# Editing a nanobody against a Verrucomicrobiae metallopeptidase family protein

The target was a metallopeptidase family protein from Verrucomicrobiae: MFMNFETLSAWADEELKSLVKVLPEDIRNAAGKVAVSLEEKPGQGLHDEELEGDELGLFEGPSAMDEAGTAEIPRIRLFLASLWEWVGEDEQDYRDEVGTTFLHELGHYLGWDEDDIAERGLE

The starting nanobody, numbered sequentially along its chain, was: QVQLVESGGGLVQSGDSLRLSCTASGRLSDFNIVGWYRQAPGKRRELVADITSDGSINYADSVKGRFTISRDNTKDTVYLQMNSLKPEDTAVYYCNAIKRGIKDEYWGKGTQVTVSS

Here is the predicted structure of the unmutated complex.
């Protein structure tokens, strides 16, 4: 099935809204502090010159511990076409991966290292 | 619900300039990130430029030096000045605005820009 950006965005938005409702309060509060951008693919030279082009998501900006020292906006980008291709073009797997990728990137905002993220099943 | 309305698109010749405008139905200053994306036929939607509330500006490499994003919060409008247009710039241009949080990304319906050689 060919999938356009509008459909992938609507599915991601629905999933994230549902996910937020069941998060622990501290994680839900963190989700309210980051800007979330739904995009198709990583752009070269637009966001981070070190992106490899196959990323599923990206956290940018200050962590929760660094916010007091800057006006910079924390931002999570989700690359929806990459997510769709990664899971093999299945709606339920896509929705699950959107949720996992979002929480992975939110873990970076919260200052979690890769071991912390992995222990939570958010690889 | 916030609405974003684009204007300023059209058919122009290679080398021409256009200025796109996007007006928000609410206060533009309430958004943390505002910007422009574009989508050419058969291609993926890509970021062209955005500007954050902290004043940071990002441009796609393909438009850097030719396009300028700006905003006027008194008119609740974000602009994209497009100079030295090329046929490769032909696309539907979409306004995008984001507040912090999950439910707070908004898109315009788009405006067509067509650049003939």
């Amino acid at each position: 099935m060919f999938m356009n950006f509008e459909t992938l965005s609507a599915w991601a938005d629905e999933e994230l809204k549902s996910l937020v409702k069941v998060l622990p309060e501290d994680i839900r509060n963190a989700a309210g502090k980051v800007a979330v951008s739904l995009e198709e693919k990583p752009g070269q030279g637009l966001h981070d010159e070190e992106l490899e082009g196959d990323e599923l998501g990206l956290f940018e900006g200050p962590s929760a511990m660094d916010e007091a020292g800057t006006a910079e906006i924390p931002r999570i980008r989700l690359f929806l076409a990459s997510l769709w291709e990664w899971v093999g073009e299945d709606e339920q797997d896509y929705r699950d991966e959107v949720g996992t990728t979002f929480l992975h990137e939110l873990g970076h905002y919260l200052g979690w290292d890769e071991d912390d993220i992995a222990e939570r099943g958010l690889e | 619900q916030v609405q974003l309305v684009e204007s300023g698109g059209g058919l122009v010749q290679s080398g021409d300039s256009l200025r796109l405008s996007c007006t928000a139905s609410g206060r533009l200053s309430d958004f943390n990130i505002v910007g422009w994306y574009r989508q050419a036929p058969g291609k993926r939607r890509e970021l062209v430029a955005d500007i954050t509330s902290d004043g940071s500006i990002n441009y796609a490499d393909s438009v850097k030096g030719r396009f300028t994003i700006s905003r006027d919060n008194t008119k609740d409008t974000v602009y994209l000045q497009m100079n030295s247009l090329k046929p490769e710039d032909t696309a539907v241009y979409y306004c995008n605005a984001i507040k912090r949080g999950i439910k707070d990304e908004y898109w315009g319906k788009g405006t067509q820009v067509t650049v003939s050689s």

Every structure and binding outcome here was a computed prediction, and nothing was measured in a laboratory.

Round 1. The starting design was our reference, the best design so far, and the edit was Asp104→Leu in its CDR3. The aspartate had no consistent contact with the target. The short version: likely far worse binding. The variant could not be placed on the target with confidence, and the edit was dropped. The contacts did not explain why.

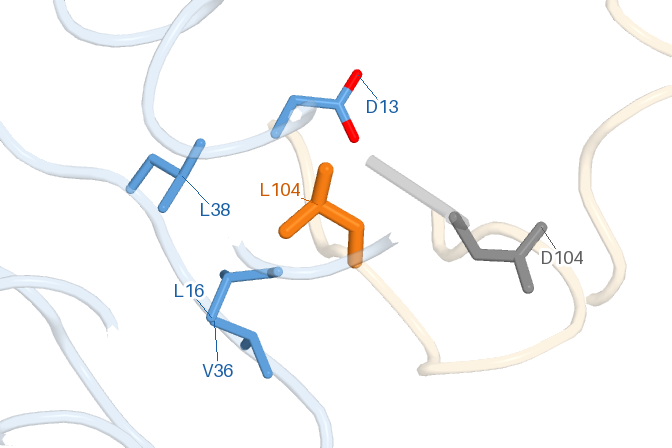
Asp104→Leu near target Asp13, Leu16, Val36 and Leu38, with the old side chain in gray, the new one in orange and target residues in blue. In every panel, a dashed line is a polar contact in that particular model; the text follows the consensus of the predictions, so the two can differ.

Round 2. Ser53→Gly removed a CDR2 side chain that only grazed target Ile73. The flag on this edit was a predicted affinity loss, so the reference stayed. Gly53 made no lasting contact, neighboring binder Asp54 came away from target Glu72, and binder Lys103 sat near the like charge of target Lys17. Glycine's flexibility may have loosened the loop.

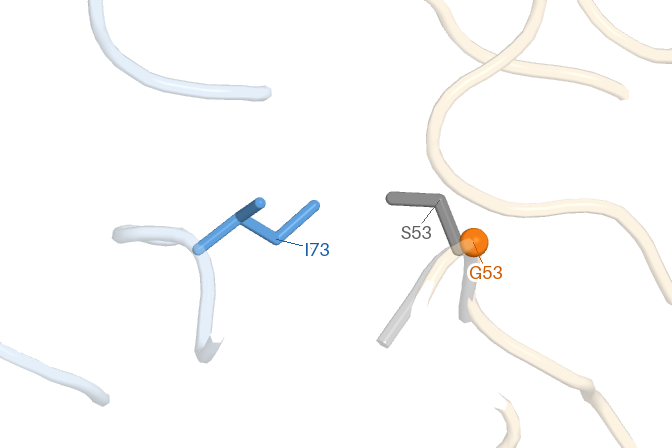
Ser53→Gly beside target Ile73.

Round 3. Ser53→Gly + Glu105→Arg combined the same CDR2 edit with a charge reversal in CDR3, where Glu105 had rested against target Leu38 and hydrogen-bonded to its backbone. Binding was modelled for the pair, which hurt it badly and was discarded. No reliable binding arrangement emerged. Since the glycine alone had cost less, the arginine probably added harm, perhaps through its length or positive charge.

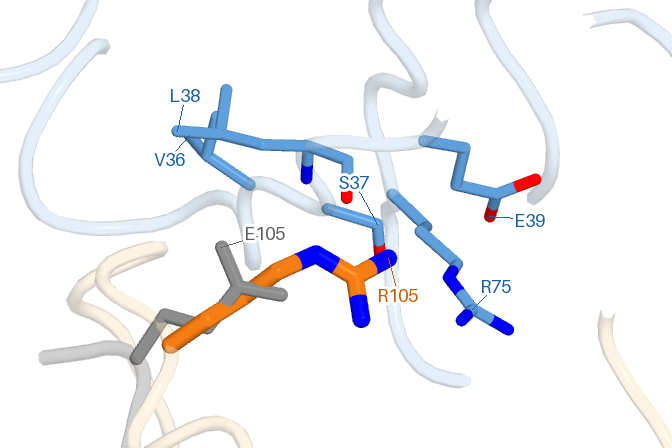
Glu105→Arg, laid onto the earlier design's pose, near target Val36, Ser37, Leu38, Glu39 and Arg75.

Round 4. Asp54→Val changed a CDR2 residue that lay against target Ala71 and Glu72. Basically, the edit pushed predicted binding steeply downward, and the reference held. The nanobody's position became uncertain. A branched, nonpolar side chain may have been a poor substitute for a polar one beside this target loop.

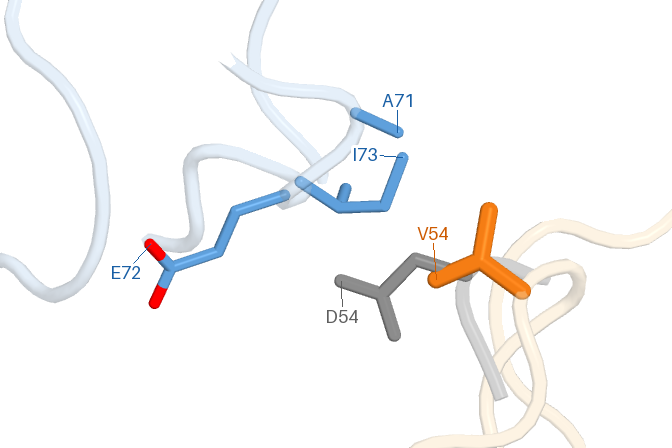
Asp54→Val, overlaid on the earlier pose, with target Ala71, Glu72 and Ile73.

Round 5. Ile98→Leu moved the branch point of a CDR3 side chain that sat on Ala35 and Ser37 of a target strand. Against the target, this made for a worse predicted binder, and it was not kept. Leu98 retained Ala35 but lost Ser37, and binder Glu105 no longer packed against target Leu38. Isoleucine, branched closer to the backbone, seemed to fit the strand better.

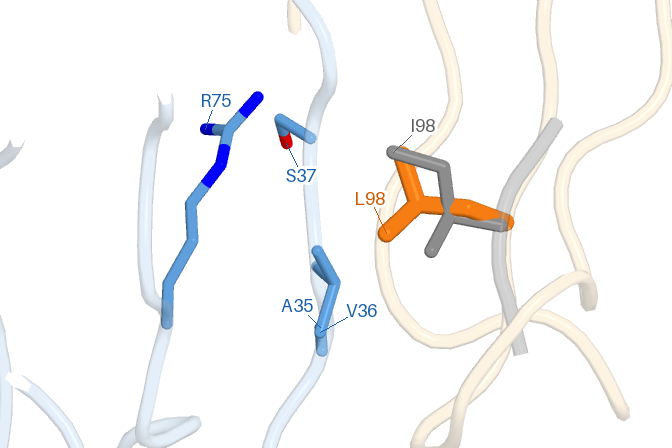
Ile98→Leu with target Ala35, Val36, Ser37 and Arg75.

Round 6. Tyr59→Arg replaced a CDR2 aromatic ring that just brushed target Gly45 and Leu46. In short, binding was expected to be far worse, and the reference stood. No convincing complex formed in the model. Such faint contacts hardly accounted for the loss, though the tyrosine might have supported the nanobody's own structure.

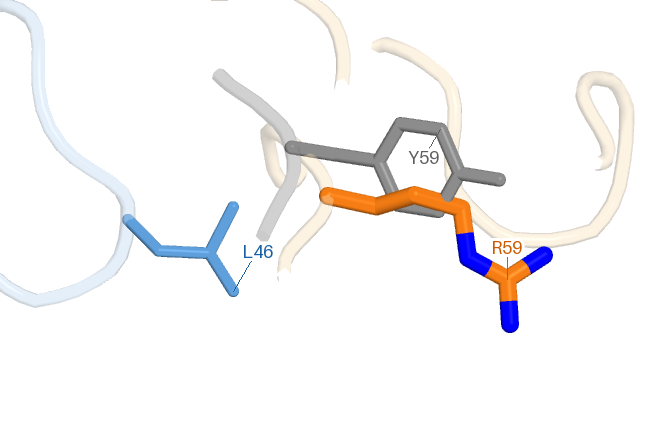
Tyr59→Arg beside target Leu46.

Round 7. Ile98→Leu + Ile102→Leu exchanged two CDR3 isoleucines. Ile98 lay on target Ala35 and Ser37, while Ile102 nestled among the target's helical residues Leu16, Lys17, Val20 and Phe102. The flag here was a large predicted affinity loss, and neither edit went forward. Leu98 touched target Ala35 and Val36, and Leu102 traded target Lys17 for Ala31. The pair fared worse than Leu98 alone, suggesting that this hydrophobic patch was also sensitive to side-chain shape.

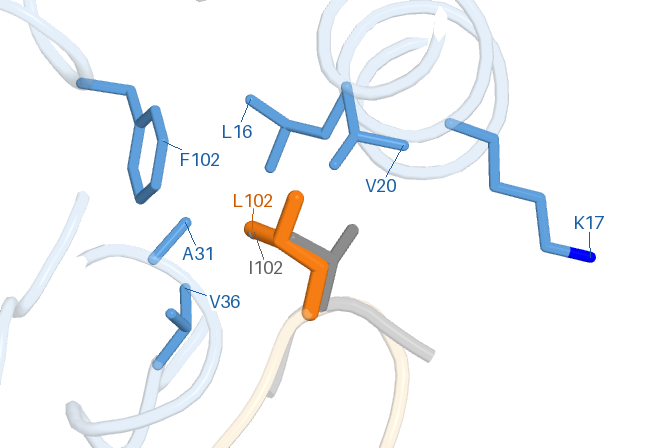
Ile102→Leu among target Leu16, Lys17, Val20, Ala31, Val36 and Phe102.

Round 8. Ile33→Asn put a polar amide in CDR1, where isoleucine had leaned on target Arg75. When binding was computed, the edit hurt it severely and was set aside. The variant had no dependable placement. Asparagine was similar in size, so the likely problem was losing a nonpolar surface against the arginine.

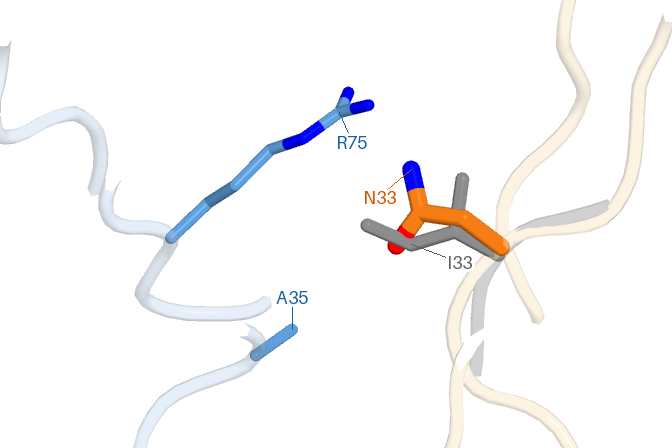
Ile33→Asn, laid onto the earlier pose, near target Ala35 and Arg75.

Round 9. Ile33→Ala kept that position nonpolar but trimmed the side chain facing target Arg75 to a methyl group. This pushed predicted binding far downward, leaving the reference unchanged. Again the binding arrangement was unresolved. Alanine was presumably too small to fill the space.

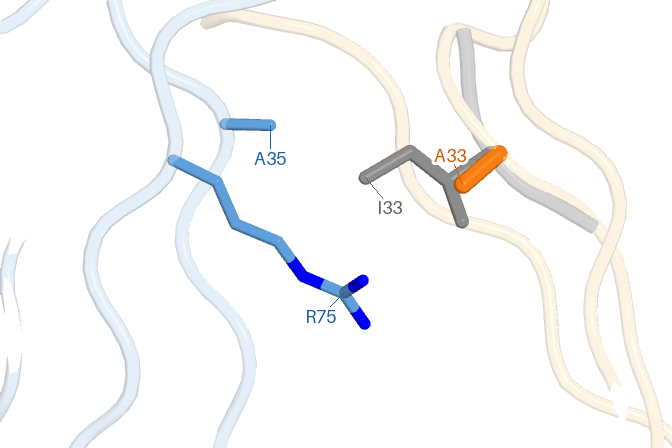
Ile33→Ala, overlaid on the earlier pose, near target Ala35 and Arg75.

Round 10. Tyr59→His + Ile98→Met altered both the light CDR2 contact with target Gly45 and Leu46 and the CDR3 contact with target Ala35 and Ser37. The pair made for a much worse predicted binder and was dropped. There was no trustworthy complex to inspect. The smaller, more polar ring, the flexible methionine or both could have been responsible.

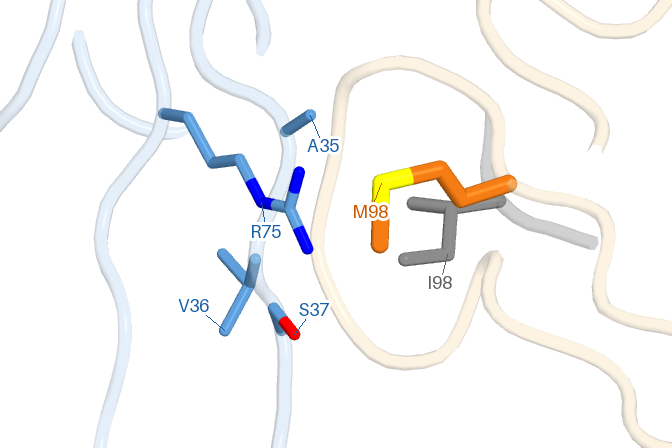
Ile98→Met with target Ala35, Val36, Ser37 and Arg75.

Round 11. Ile33→Arg placed a long, charged side chain where isoleucine had met target Arg75. The short version was likely much poorer binding, so the isoleucine stayed. The model found no secure placement. Repulsion from target Arg75 and nearby Arg77 was plausible, on top of losing the compact nonpolar fit.

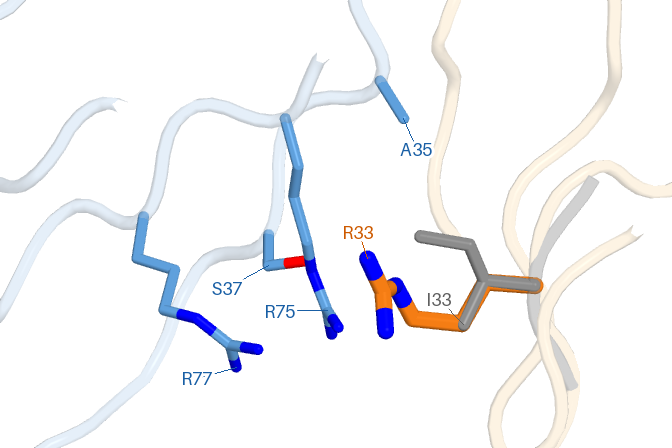
Ile33→Arg, laid onto the earlier pose, near target Ala35, Ser37, Arg75 and Arg77.

Round 12. Tyr59→Trp + Ile98→Phe enlarged the residue skimming target Gly45 and Leu46 and the one seated on target Ala35 and Ser37. The pair was flagged for a large predicted loss of affinity, and the starting design remained the reference. The complex could not be modelled confidently. Crowding was a possible cause, but neither edit was tested alone.

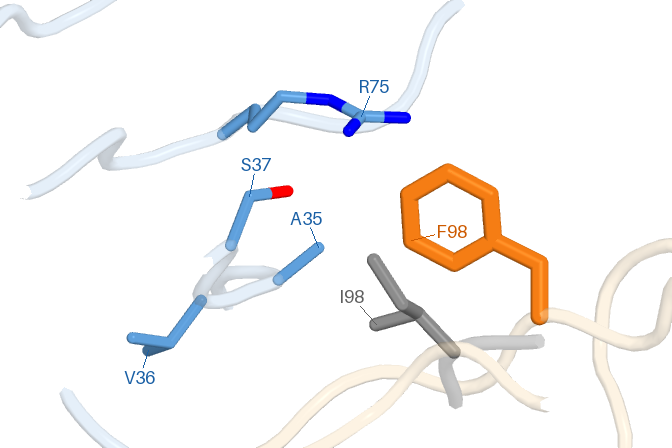
Ile98→Phe with target Ala35, Val36, Ser37 and Arg75.

Round 13. Glu105→Asp shortened by one carbon the CDR3 acid that touched target Leu38 and hydrogen-bonded to its backbone. Binding was modelled for the edit, which helped it, and this design became the reference. Asp105 itself only grazed target Val36 and Leu38. Elsewhere, binder Asp104 gained a salt bridge to target Lys17, binder Asp54 a hydrogen bond to the backbone of target Ile73, and binder Ile33 a contact with target Ala35. Binder Arg45, Leu47 and Ile98 lost their packing against target Glu40, Leu46 and Ala35, respectively. The benefit seemed indirect, as though the shorter side chain let the interface resettle.

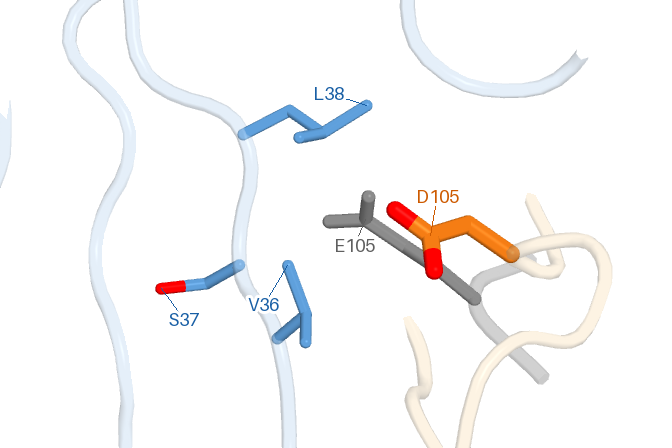
Glu105→Asp beside target Val36, Ser37 and Leu38.

Round 14. Asn58→Tyr + Asp105→Tyr put aromatic rings at two lightly engaged positions of the new reference. Asn58 in CDR2 had scarcely reached target Arg77, and Asp105 had skimmed target Val36 and Leu38. Basically, the pair pushed predicted binding upward and became the reference. Tyr58 lay against target Gly45 and Leu46. Tyr105 covered target Asp13, Val36 and Leu38 and hydrogen-bonded to the Val36 backbone. Binder Leu47 also picked up target Glu39, and binder Arg100 picked up target Gly32. The broad rings probably filled underused space, although the gain could not be assigned to either one.

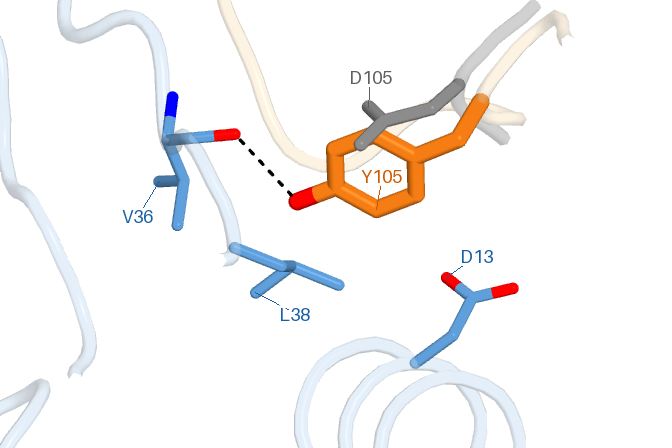
Asp105→Tyr with target Asp13, Val36 and Leu38.

Round 15. With both tyrosines in place, Ile33→Phe enlarged the CDR1 residue that now touched target Ala35 and Arg75. Against the target, it made for a far worse predicted binder and was rejected. Phe33 kept both partners and added target Ile73, which binder Asn32 also reached. However, binder Leu47, Asp54 and Arg100 lost target Glu39, Glu72 and Gly32, respectively. The ring may have propped the surfaces apart, gaining local contact at the expense of the wider fit.

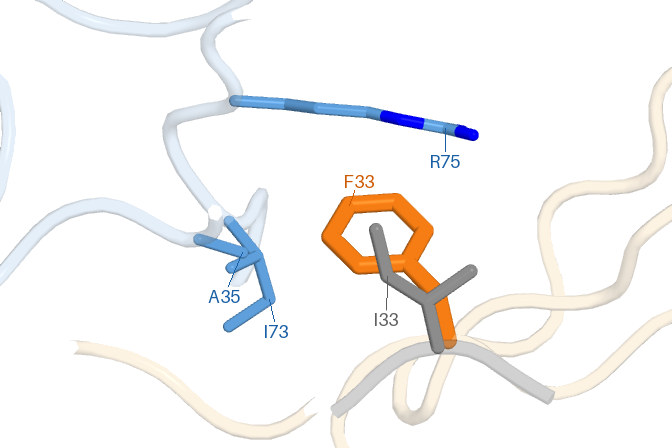
Ile33→Phe with target Ala35, Ile73 and Arg75.

Round 16. Asp50→Glu lengthened the CDR2 acid that formed a salt bridge with target Arg75. In brief, far weaker binding was predicted, and the reference held. The bridge survived, binder Asn32 met target Ile73, and binder Tyr105 gained a hydrogen bond to target Asp13. But binder Tyr37 lost its hydrogen bond to the target Leu38 backbone, and binder Ile33 and Arg44 left target Ala35 and Ala81, respectively. Keeping the bridge with a longer side chain probably shifted the nanobody.

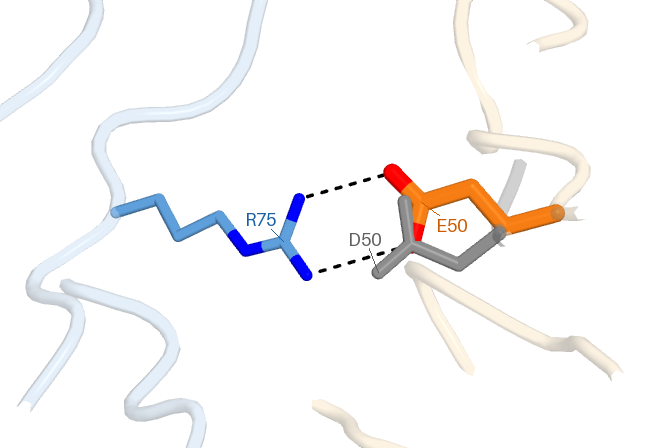
Asp50→Glu beside target Arg75.

Round 17. Asp54→Ser + Arg100→Lys edited CDR2 and CDR3 together. Asp54 had rested on target Glu72 and Ile73, while Arg100 ran along target Gly32, Lys33 and Val34 and hydrogen-bonded to the Lys33 backbone. The flag was a large predicted drop in affinity, and the pair was not kept. No reliable complex emerged. Serine lacked aspartate's charge and reach, and lysine lacked arginine's flat hydrogen-bonding group, so either could have contributed.

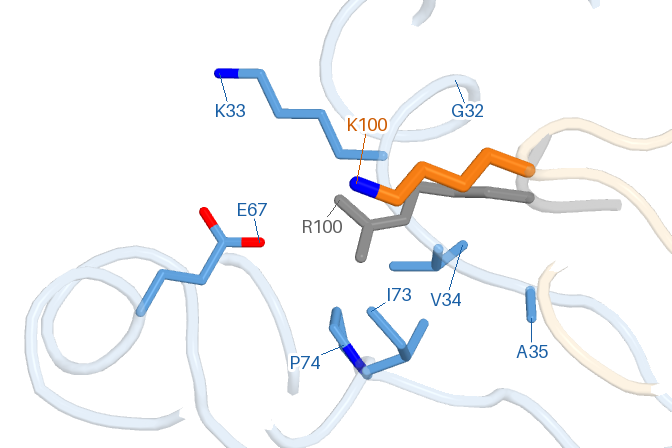
Arg100→Lys with target residues including Gly32, Lys33, Val34 and Glu67.

The best design came from round 14. It differed from the start by Asn58→Tyr + Glu105→Tyr, had a confidently modelled interface and was predicted to bind far better.

Its sequence was: QVQLVESGGGLVQSGDSLRLSCTASGRLSDFNIVGWYRQAPGKRRELVADITSDGSIYYADSVKGRFTISRDNTKDTVYLQMNSLKPEDTAVYYCNAIKRGIKDYYWGKGTQVTVSS

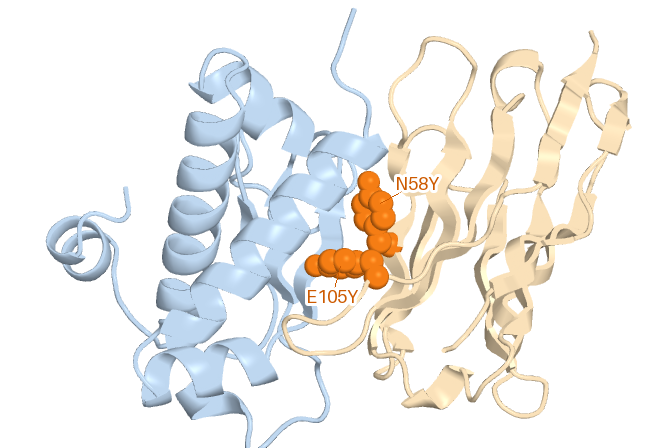
The whole final complex, with the target in pale blue, the binder in pale orange and the changed side chains, Tyr58 and Tyr105, as orange spheres.

So what did this target want? The predictions favored a CDR3 fitted closely along the target's strand and adjoining helix. On the binder, that meant isoleucine at 98 against target Val36 and Ser37, and isoleucine at 102 in the hydrophobic patch around target Leu16, Val20 and Phe102. Between them, binder Arg100 and Gly101 hydrogen-bonded to the target backbone. Target Arg75 was best served by a compact, nonpolar isoleucine at binder position 33 and a short acid at 50. Tyrosines at binder positions 58 and 105, taken together, were favored where smaller polar residues had made little contact.

The nanobody's framework also carried part of the modelled interface, although it was never edited. Its Arg44 formed salt bridges with target Glu40 and Glu85, its Arg45 with target Glu6, and its Trp107 lay on target Phe5.

The predictions argued against changing the size or polarity of binder Ile33, and against even conservative edits such as Ile98→Leu or Asp50→Glu. They also disfavored the nonpolar replacements tried for binder Asp54 and Asp104, along with glycine at 53 and arginine at 59, so having little direct contact did not make a position safe to edit.